# A nanobody against an Alcanivorax DUF2591 protein

A tryptophan lies on a strand of the target, a DUF2591 domain-containing protein from Alcanivorax, with an isoleucine nearby and charged loops on either side. A nanobody meets this surface with its three binding loops, CDR1 to CDR3, and part of its framework.

Target sequence, possibly one domain of the protein: MTKRIAIAELEGVALDWAVAEAEGLERIESQPPLIRHWLDQYGTPMSGTWCPTEDWSQCGPLMDEHLYRIDKPVNGDKCWAQTHDMKTIQGGPNRLIAACRAIVAAQNPSGFVDVPDELVEGE

Starting nanobody: QVQLVESGGGLVQSGDSLRLSCTASGRISDFLMVGWYRQAPGKRRELVADIFRDGSIDYADSVKGRFTISRDNTKDTVYLQMNSLKPEDTAVYYCNAFDDETNVNYWGKGTQVTVSS

Numbering runs sequentially along each chain and follows no antibody scheme. Nothing here is measured: the structures are modelled, and each outcome comes from comparing predicted interfaces. Every candidate makes its swaps in the running best, initially the starting nanobody, and is judged against it.

## CDR3 and the surface around target Trp80

The first candidate changes asparagine 103 to aspartate. This CDR3 asparagine rests against target Ala8, Gln90 and Gly91, hydrogen bonding to Gln90 and the Gly91 backbone. The swap is predicted to be severely damaging, and the model cannot place the nanobody with confidence. Aspartate has a similar shape but is charged and cannot donate a hydrogen bond, so the amide probably matters.

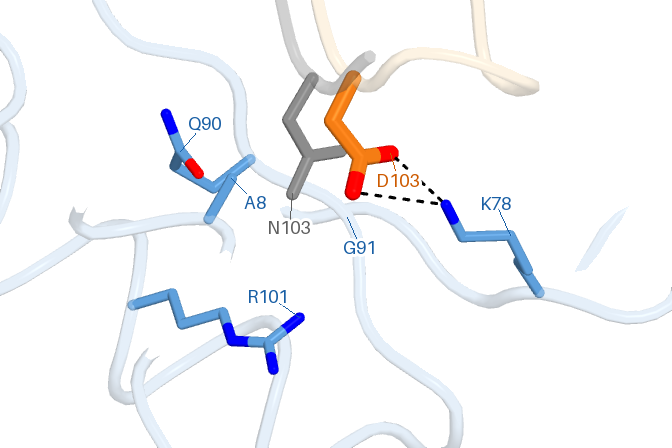
Asparagine 103 to aspartate near target Ala8, Gln90 and Gly91, with the old side chain gray, the new one orange and target residues blue. Each close-up shows one of several predicted models, with close polar atoms joined by dashes; some don't hold up in repeat predictions, and the text doesn't count them.

Next, phenylalanine 52 to isoleucine is paired with aspartate 100 to tyrosine. Phe52, in CDR2, leans on target Trp80, while Asp100, in CDR3, sits near the like charge of target Asp77. This is a far poorer predicted binder, with no reliable pose. Losing an aromatic contact or adding a bulky ring could be responsible, but the pair cannot separate them.

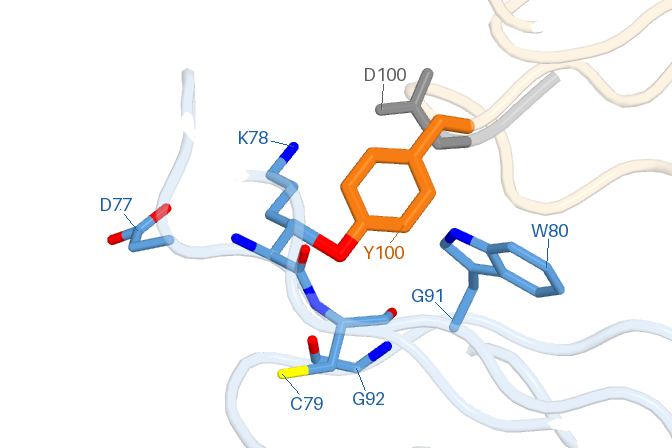
Aspartate 100 to tyrosine beside target Asp77, Lys78 and Trp80.

Further along CDR3, a candidate changes asparagine 105 to aspartate. The asparagine hydrogen bonds to the backbone of target Lys87 and touches Ile89. The predicted damage is heavy, and no dependable complex emerges. If the amide donates to a backbone carbonyl, a carboxylate would leave two acceptors facing each other.

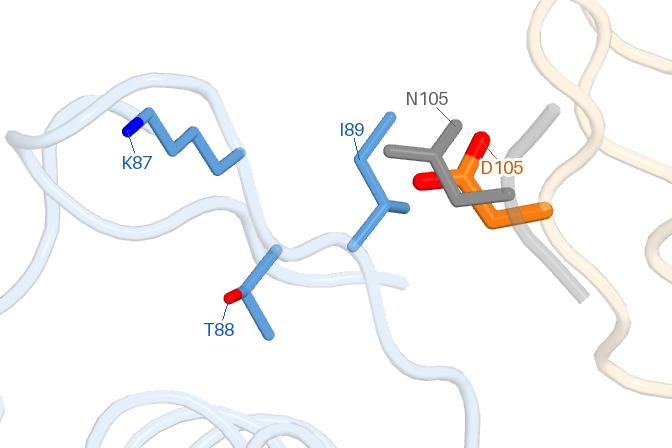
Asparagine 105 to aspartate next to target Lys87, Thr88 and Ile89.

## CDR1 and its neighbours

Leucine 32 to methionine comes with aspartate 50 to asparagine. Leu32, in CDR1, lies against target Asp77 and Trp80, and Asp50, in CDR2, forms a salt bridge with target Arg69. Together the swaps are predicted to be very damaging, leaving the pose uncertain. Neutralising the bridge is a plausible cause, though neither swap is tested alone.

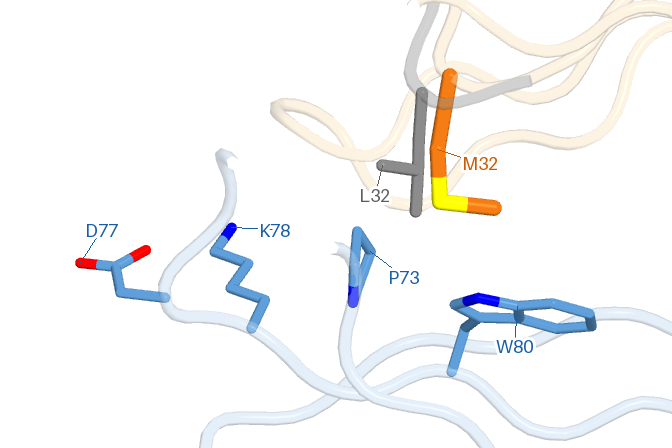
Leucine 32 to methionine among target Pro73, Asp77, Lys78 and Trp80.

Another candidate changes glutamate 101 to aspartate, at a CDR3 position that only grazes target Lys78. The swap is predicted to be tolerated, with no clear gain, and is not kept. The shorter acid grazes the same lysine, while the backbone of binder Asp100 gains a hydrogen bond to it. So light a contact seems indifferent to side-chain length.

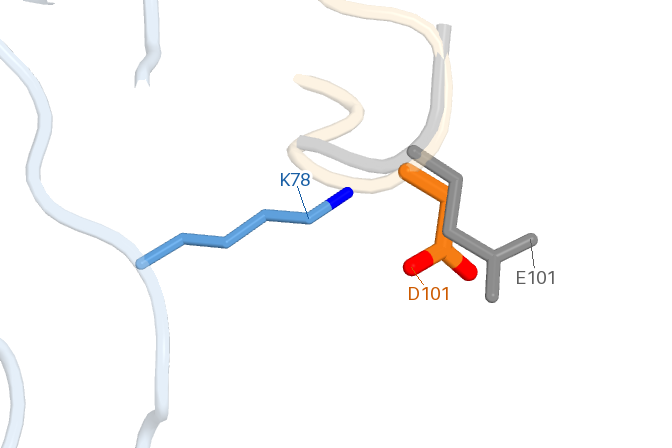
Glutamate 101 to aspartate near target Lys78.

Back in CDR1, methionine 33 to tyrosine replaces a side chain resting on target Ile89. The result is a much poorer predicted binder that cannot be docked convincingly. A rigid ring with a polar tip may not fit where a flexible, nonpolar chain does.

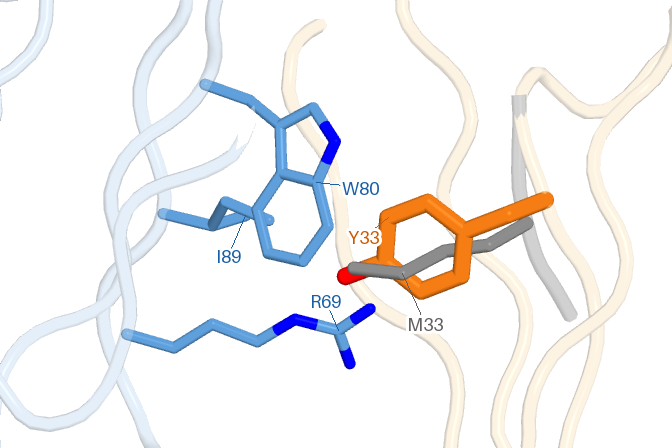
Methionine 33 to tyrosine with target Arg69, Trp80 and Ile89.

Leucine 32 to lysine alters the residue touching target Asp77 and Trp80. The swap is predicted to be strongly damaging, and no trustworthy pose remains. A positive charge near an aspartate sounds attractive, but evidently it is not enough, and the contacts offer no explanation.

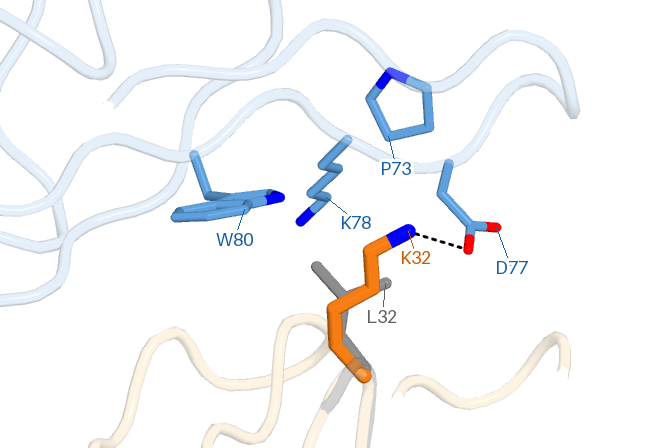
Leucine 32 to lysine facing target Asp77 and Trp80.

One candidate combines methionine 33 to phenylalanine with phenylalanine 98 to alanine. Both original residues contact target Ile89, and Phe98, in CDR3, also meets Gln90. The pair is predicted to be tolerated, about level with the running best, and is not carried forward.

The nanobody shifts, however. Phe33 only brushes target Arg69, Gln82 and Ile89, while Ala98 keeps the Ile89 contact. Binder Phe52 moves from target Trp80 to Pro73, binder Arg53 loses its salt bridge to target Asp77, and the framework picks up target Tyr68. These gains and losses may roughly cancel.

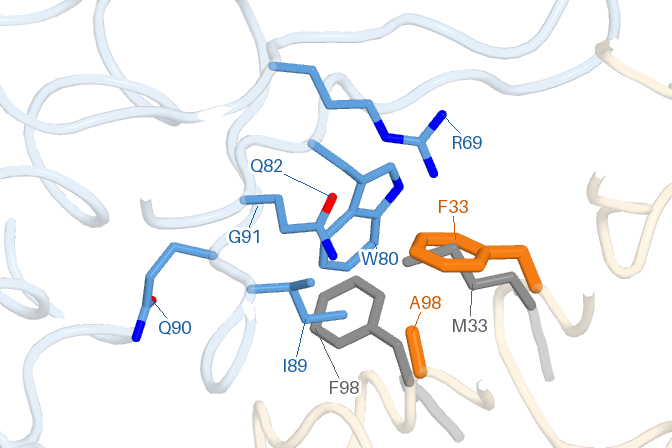
Methionine 33 to phenylalanine and phenylalanine 98 to alanine around target Trp80, Ile89 and Gln90.

Methionine 33 to serine puts a small side chain in place of the one against target Ile89. This candidate is a far poorer predicted binder, without a credible pose. Serine is probably too short and polar to cover the isoleucine.

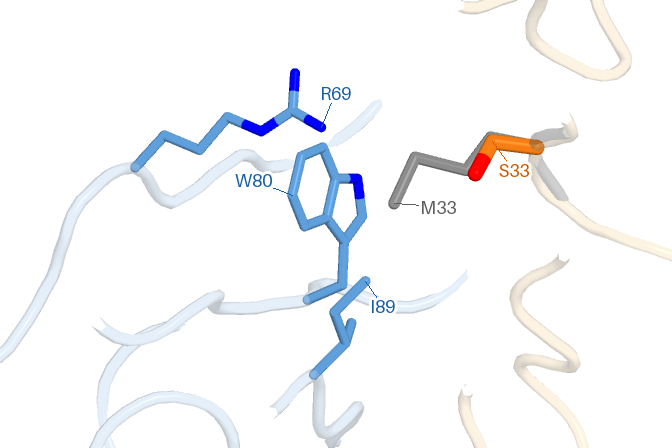
Methionine 33 to serine, laid onto the earlier design's pose, with target Arg69, Trp80 and Ile89.

Leucine 32 to arginine again replaces the contact with target Asp77 and Trp80. The swap is predicted to be advantageous, and it enters the running best. Arg32 lies along target Pro73 and Asp77, forms a salt bridge with Asp77 and hydrogen bonds to the Lys78 backbone. Its broad guanidinium group may make a combination of contacts here that lysine cannot.

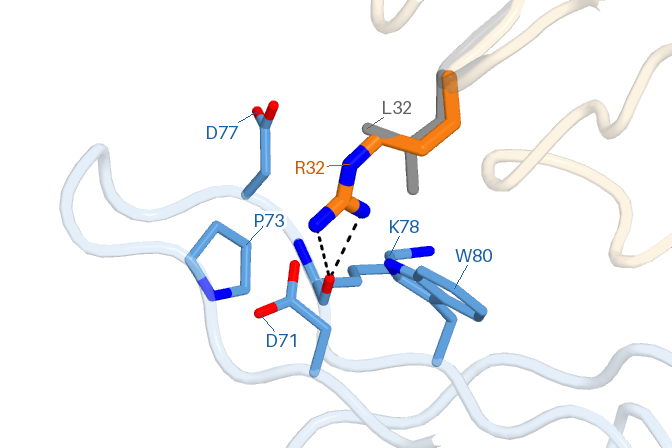
Leucine 32 to arginine with target Pro73, Asp77 and Lys78.

With Arg32 in place, methionine 33 to phenylalanine is tried alone. The methionine now rests on target Trp80. This candidate is a poorer predicted binder, even though the ring reaches both Trp80 and Ile89. The contacts do not explain the loss, but alongside tyrosine and serine it suggests a preference for a flexible, medium-sized hydrophobic chain.

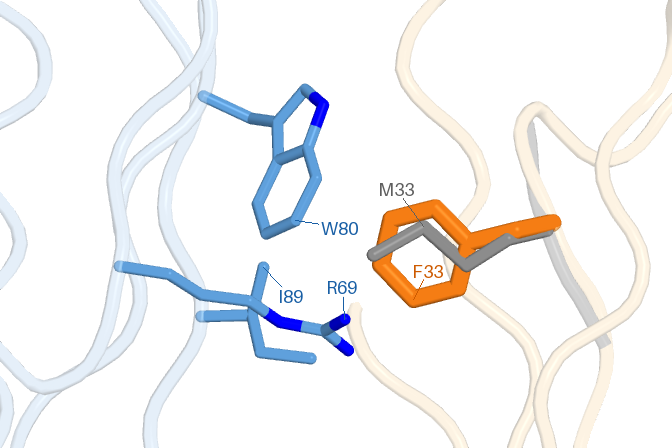
Methionine 33 to phenylalanine near target Trp80 and Ile89.

## CDR3 along target Lys87 to Gly91

Arginine 32 to tyrosine is joined by asparagine 103 to glutamate. The arginine engages target Pro73, Asp77 and Lys78, and the asparagine holds target Ala8, Gln90 and Gly91. The combination is predicted to be severely damaging, and the placement becomes unreliable. Either swap could be responsible, though an acid at 103 has already fared badly alone.

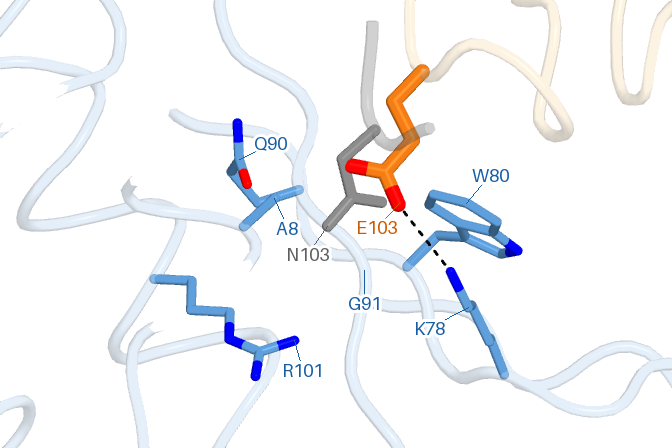
Asparagine 103 to glutamate near target Ala8, Gln90 and Gly91.

Asparagine 105 to leucine replaces the amide that bonds to the target Lys87 backbone and touches Ile89. Predicted binding is far poorer, with no settled pose. Leucine could in principle suit an isoleucine neighbour, but it cannot hydrogen bond through its side chain. Taken with aspartate, this points to a need for a neutral donor.

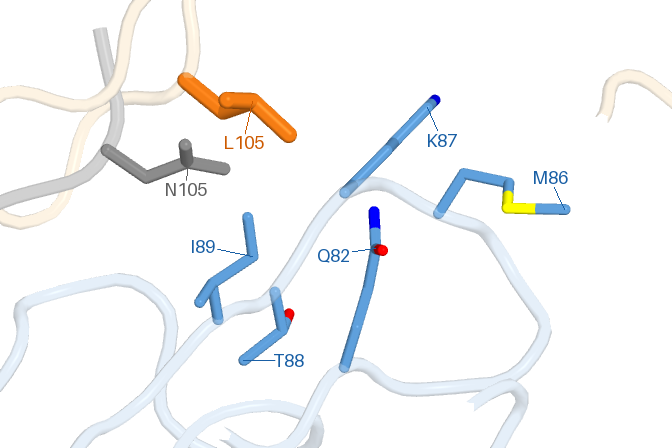
Asparagine 105 to leucine beside target Lys87 and Ile89.

Phenylalanine 98 to tyrosine adds a hydroxyl to the ring lying against target Ile89 and Gln90. The swap is predicted to be tolerated, making little difference, so phenylalanine stays. Tyr98 keeps Ile89, gives up Gln90 and hydrogen bonds to the Gly91 backbone, while binder Arg32 gains a salt bridge to target Asp71. The new bonds may only repay the cost of taking polar groups out of water.

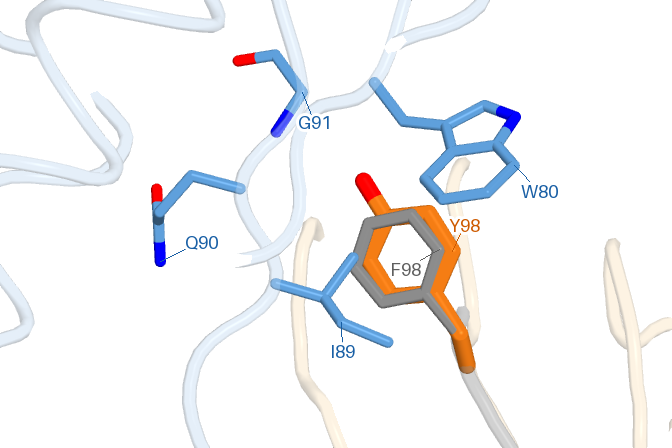
Phenylalanine 98 to tyrosine with target Ile89, Gln90 and Gly91.

## The patch formed by target Pro73, Lys78 and Trp80

Aspartate 100 to leucine replaces the acid close to target Asp77. This candidate is a better predicted binder and becomes the running best. Leu100 settles against target Pro73, Lys78 and Trp80. Binder Phe98 now reaches Trp80, the backbone of binder Glu101 bonds to Lys78, and binder Arg45 meets target Lys87.

The likely benefit is that a well-fitting hydrophobic group replaces a repelled charge. Binder Arg32 loses its salt bridge to Asp77 and its backbone bond to Lys78, so those appear dispensable in this design.

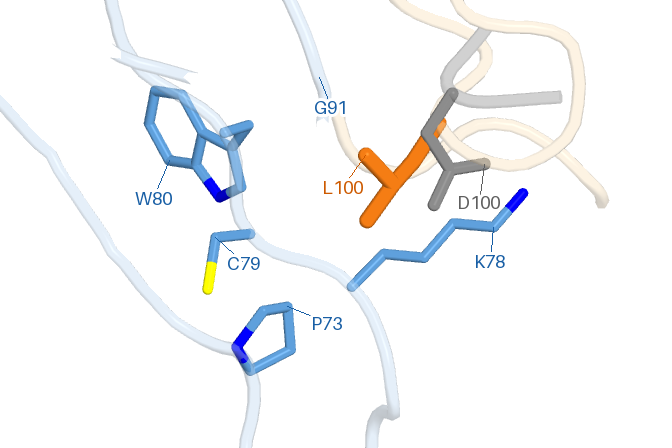
Aspartate 100 to leucine among target Pro73, Lys78 and Trp80.

Leucine 100 to isoleucine rearranges the side chain touching target Pro73, Lys78 and Trp80. The swap is predicted to be damaging. Ile100 keeps Lys78 and Trp80 but misses Pro73. Binder Glu101 loses its backbone bond to Lys78, and binder Asn103 trades a bond to target Ala8 for one to Gln90. Branching nearer the backbone probably shortens the reach and disturbs the loop.

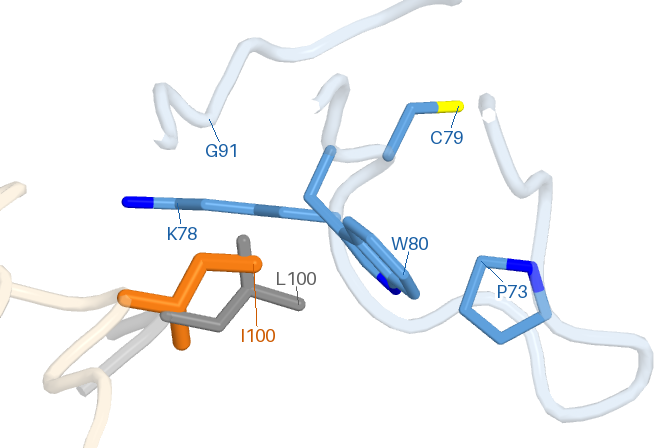
Leucine 100 to isoleucine with target Pro73, Lys78 and Trp80.

Leucine 100 to phenylalanine offers the same three target residues a ring. Here the predicted damage is large. Phe100 only skims Asp77, Lys78 and Trp80, and other binder contacts go: Met33 with target Ile89, Phe98 with Trp80, and the Glu101 salt bridge to Lys78. The ring seems too bulky to seat, which might also apply to the earlier tyrosine.

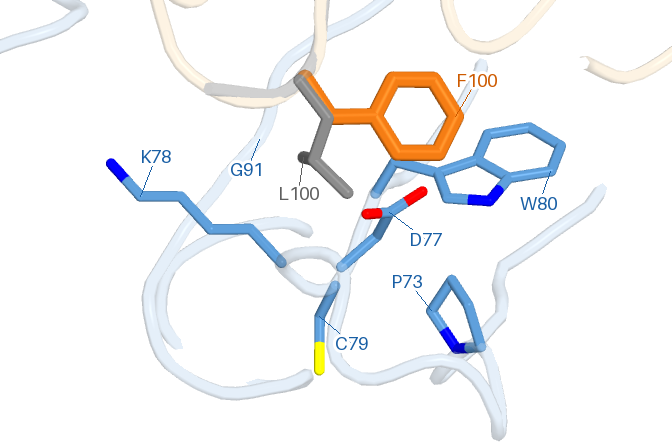
Leucine 100 to phenylalanine near target Asp77, Lys78 and Trp80.

Arginine 32 to glutamate is paired with threonine 102 to leucine. Arg32 by now rests on target Pro73 and Trp80 without a salt bridge, and Thr102, in CDR3, has no lasting target contact. The pair is predicted to be advantageous, and both swaps join the running best. Glu32 touches only Pro73, Leu102 makes no steady contact either, and binder Glu101 moves near the like charge of target Asp77. These contacts do not explain the gain, and neither swap can take the credit alone.

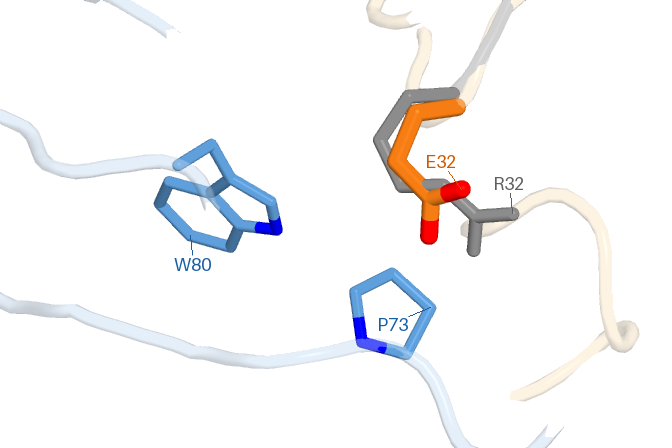
Arginine 32 to glutamate beside target Pro73 and Trp80.

Glutamate 101 to arginine comes with asparagine 103 to lysine. Glu101 sits near target Asp77 and holds Lys78 through a salt bridge and a backbone hydrogen bond, while Asn103 bonds to target Ala8, Gln90 and Gly91. This is a far poorer predicted binder, and its position is unresolved. Reversing the charge beside Lys78 and losing the compact amide are both plausible causes.

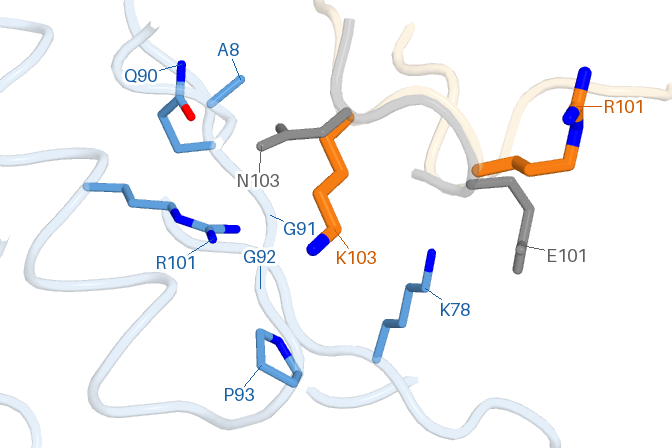
Glutamate 101 to arginine and asparagine 103 to lysine, laid onto the earlier design's pose, near target Lys78, Gln90 and Gly91.

## The whole interface

The best design overall carries leucine 32 to glutamate, by way of arginine, together with aspartate 100 to leucine and threonine 102 to leucine. It is a far better predicted binder than the starting nanobody, and its interface is modelled with confidence.

Final nanobody: QVQLVESGGGLVQSGDSLRLSCTASGRISDFEMVGWYRQAPGKRRELVADIFRDGSIDYADSVKGRFTISRDNTKDTVYLQMNSLKPEDTAVYYCNAFDLELNVNYWGKGTQVTVSS

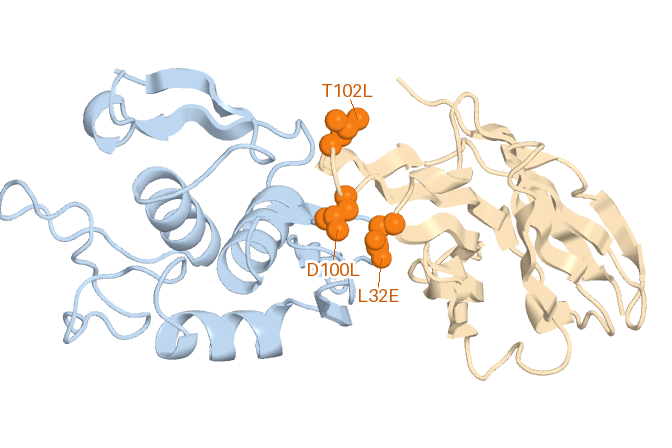
The final complex, with the target pale blue, the binder pale orange and side chains that differ from the start as orange spheres.

The predictions favor a hydrophobic centre over target Trp80 and Ile89, supplied by binder Met33, Phe52, Phe98 and Leu100. Position 100 does best with leucine, which also reaches target Pro73 and Lys78. Position 33 prefers methionine, and position 98 accepts phenylalanine or tyrosine.

Around that centre, they favor neutral amides at binder positions 103 and 105, bonded to the target backbone. The modelled rim includes binder Asp50 and Asp58 paired with target Arg69, Glu101 with Lys78, Tyr37 with Arg69 and Gln82, and Trp107 with Lys87, although most of these are never tested alone. Position 32 depends on context and shows no simple charge rule.

The predictions argue against charge at 103, an acid or leucine at 105, and lysine at 32. They also disfavor serine or a ring introduced alone at 33, and an acid, a ring or early branching at 100.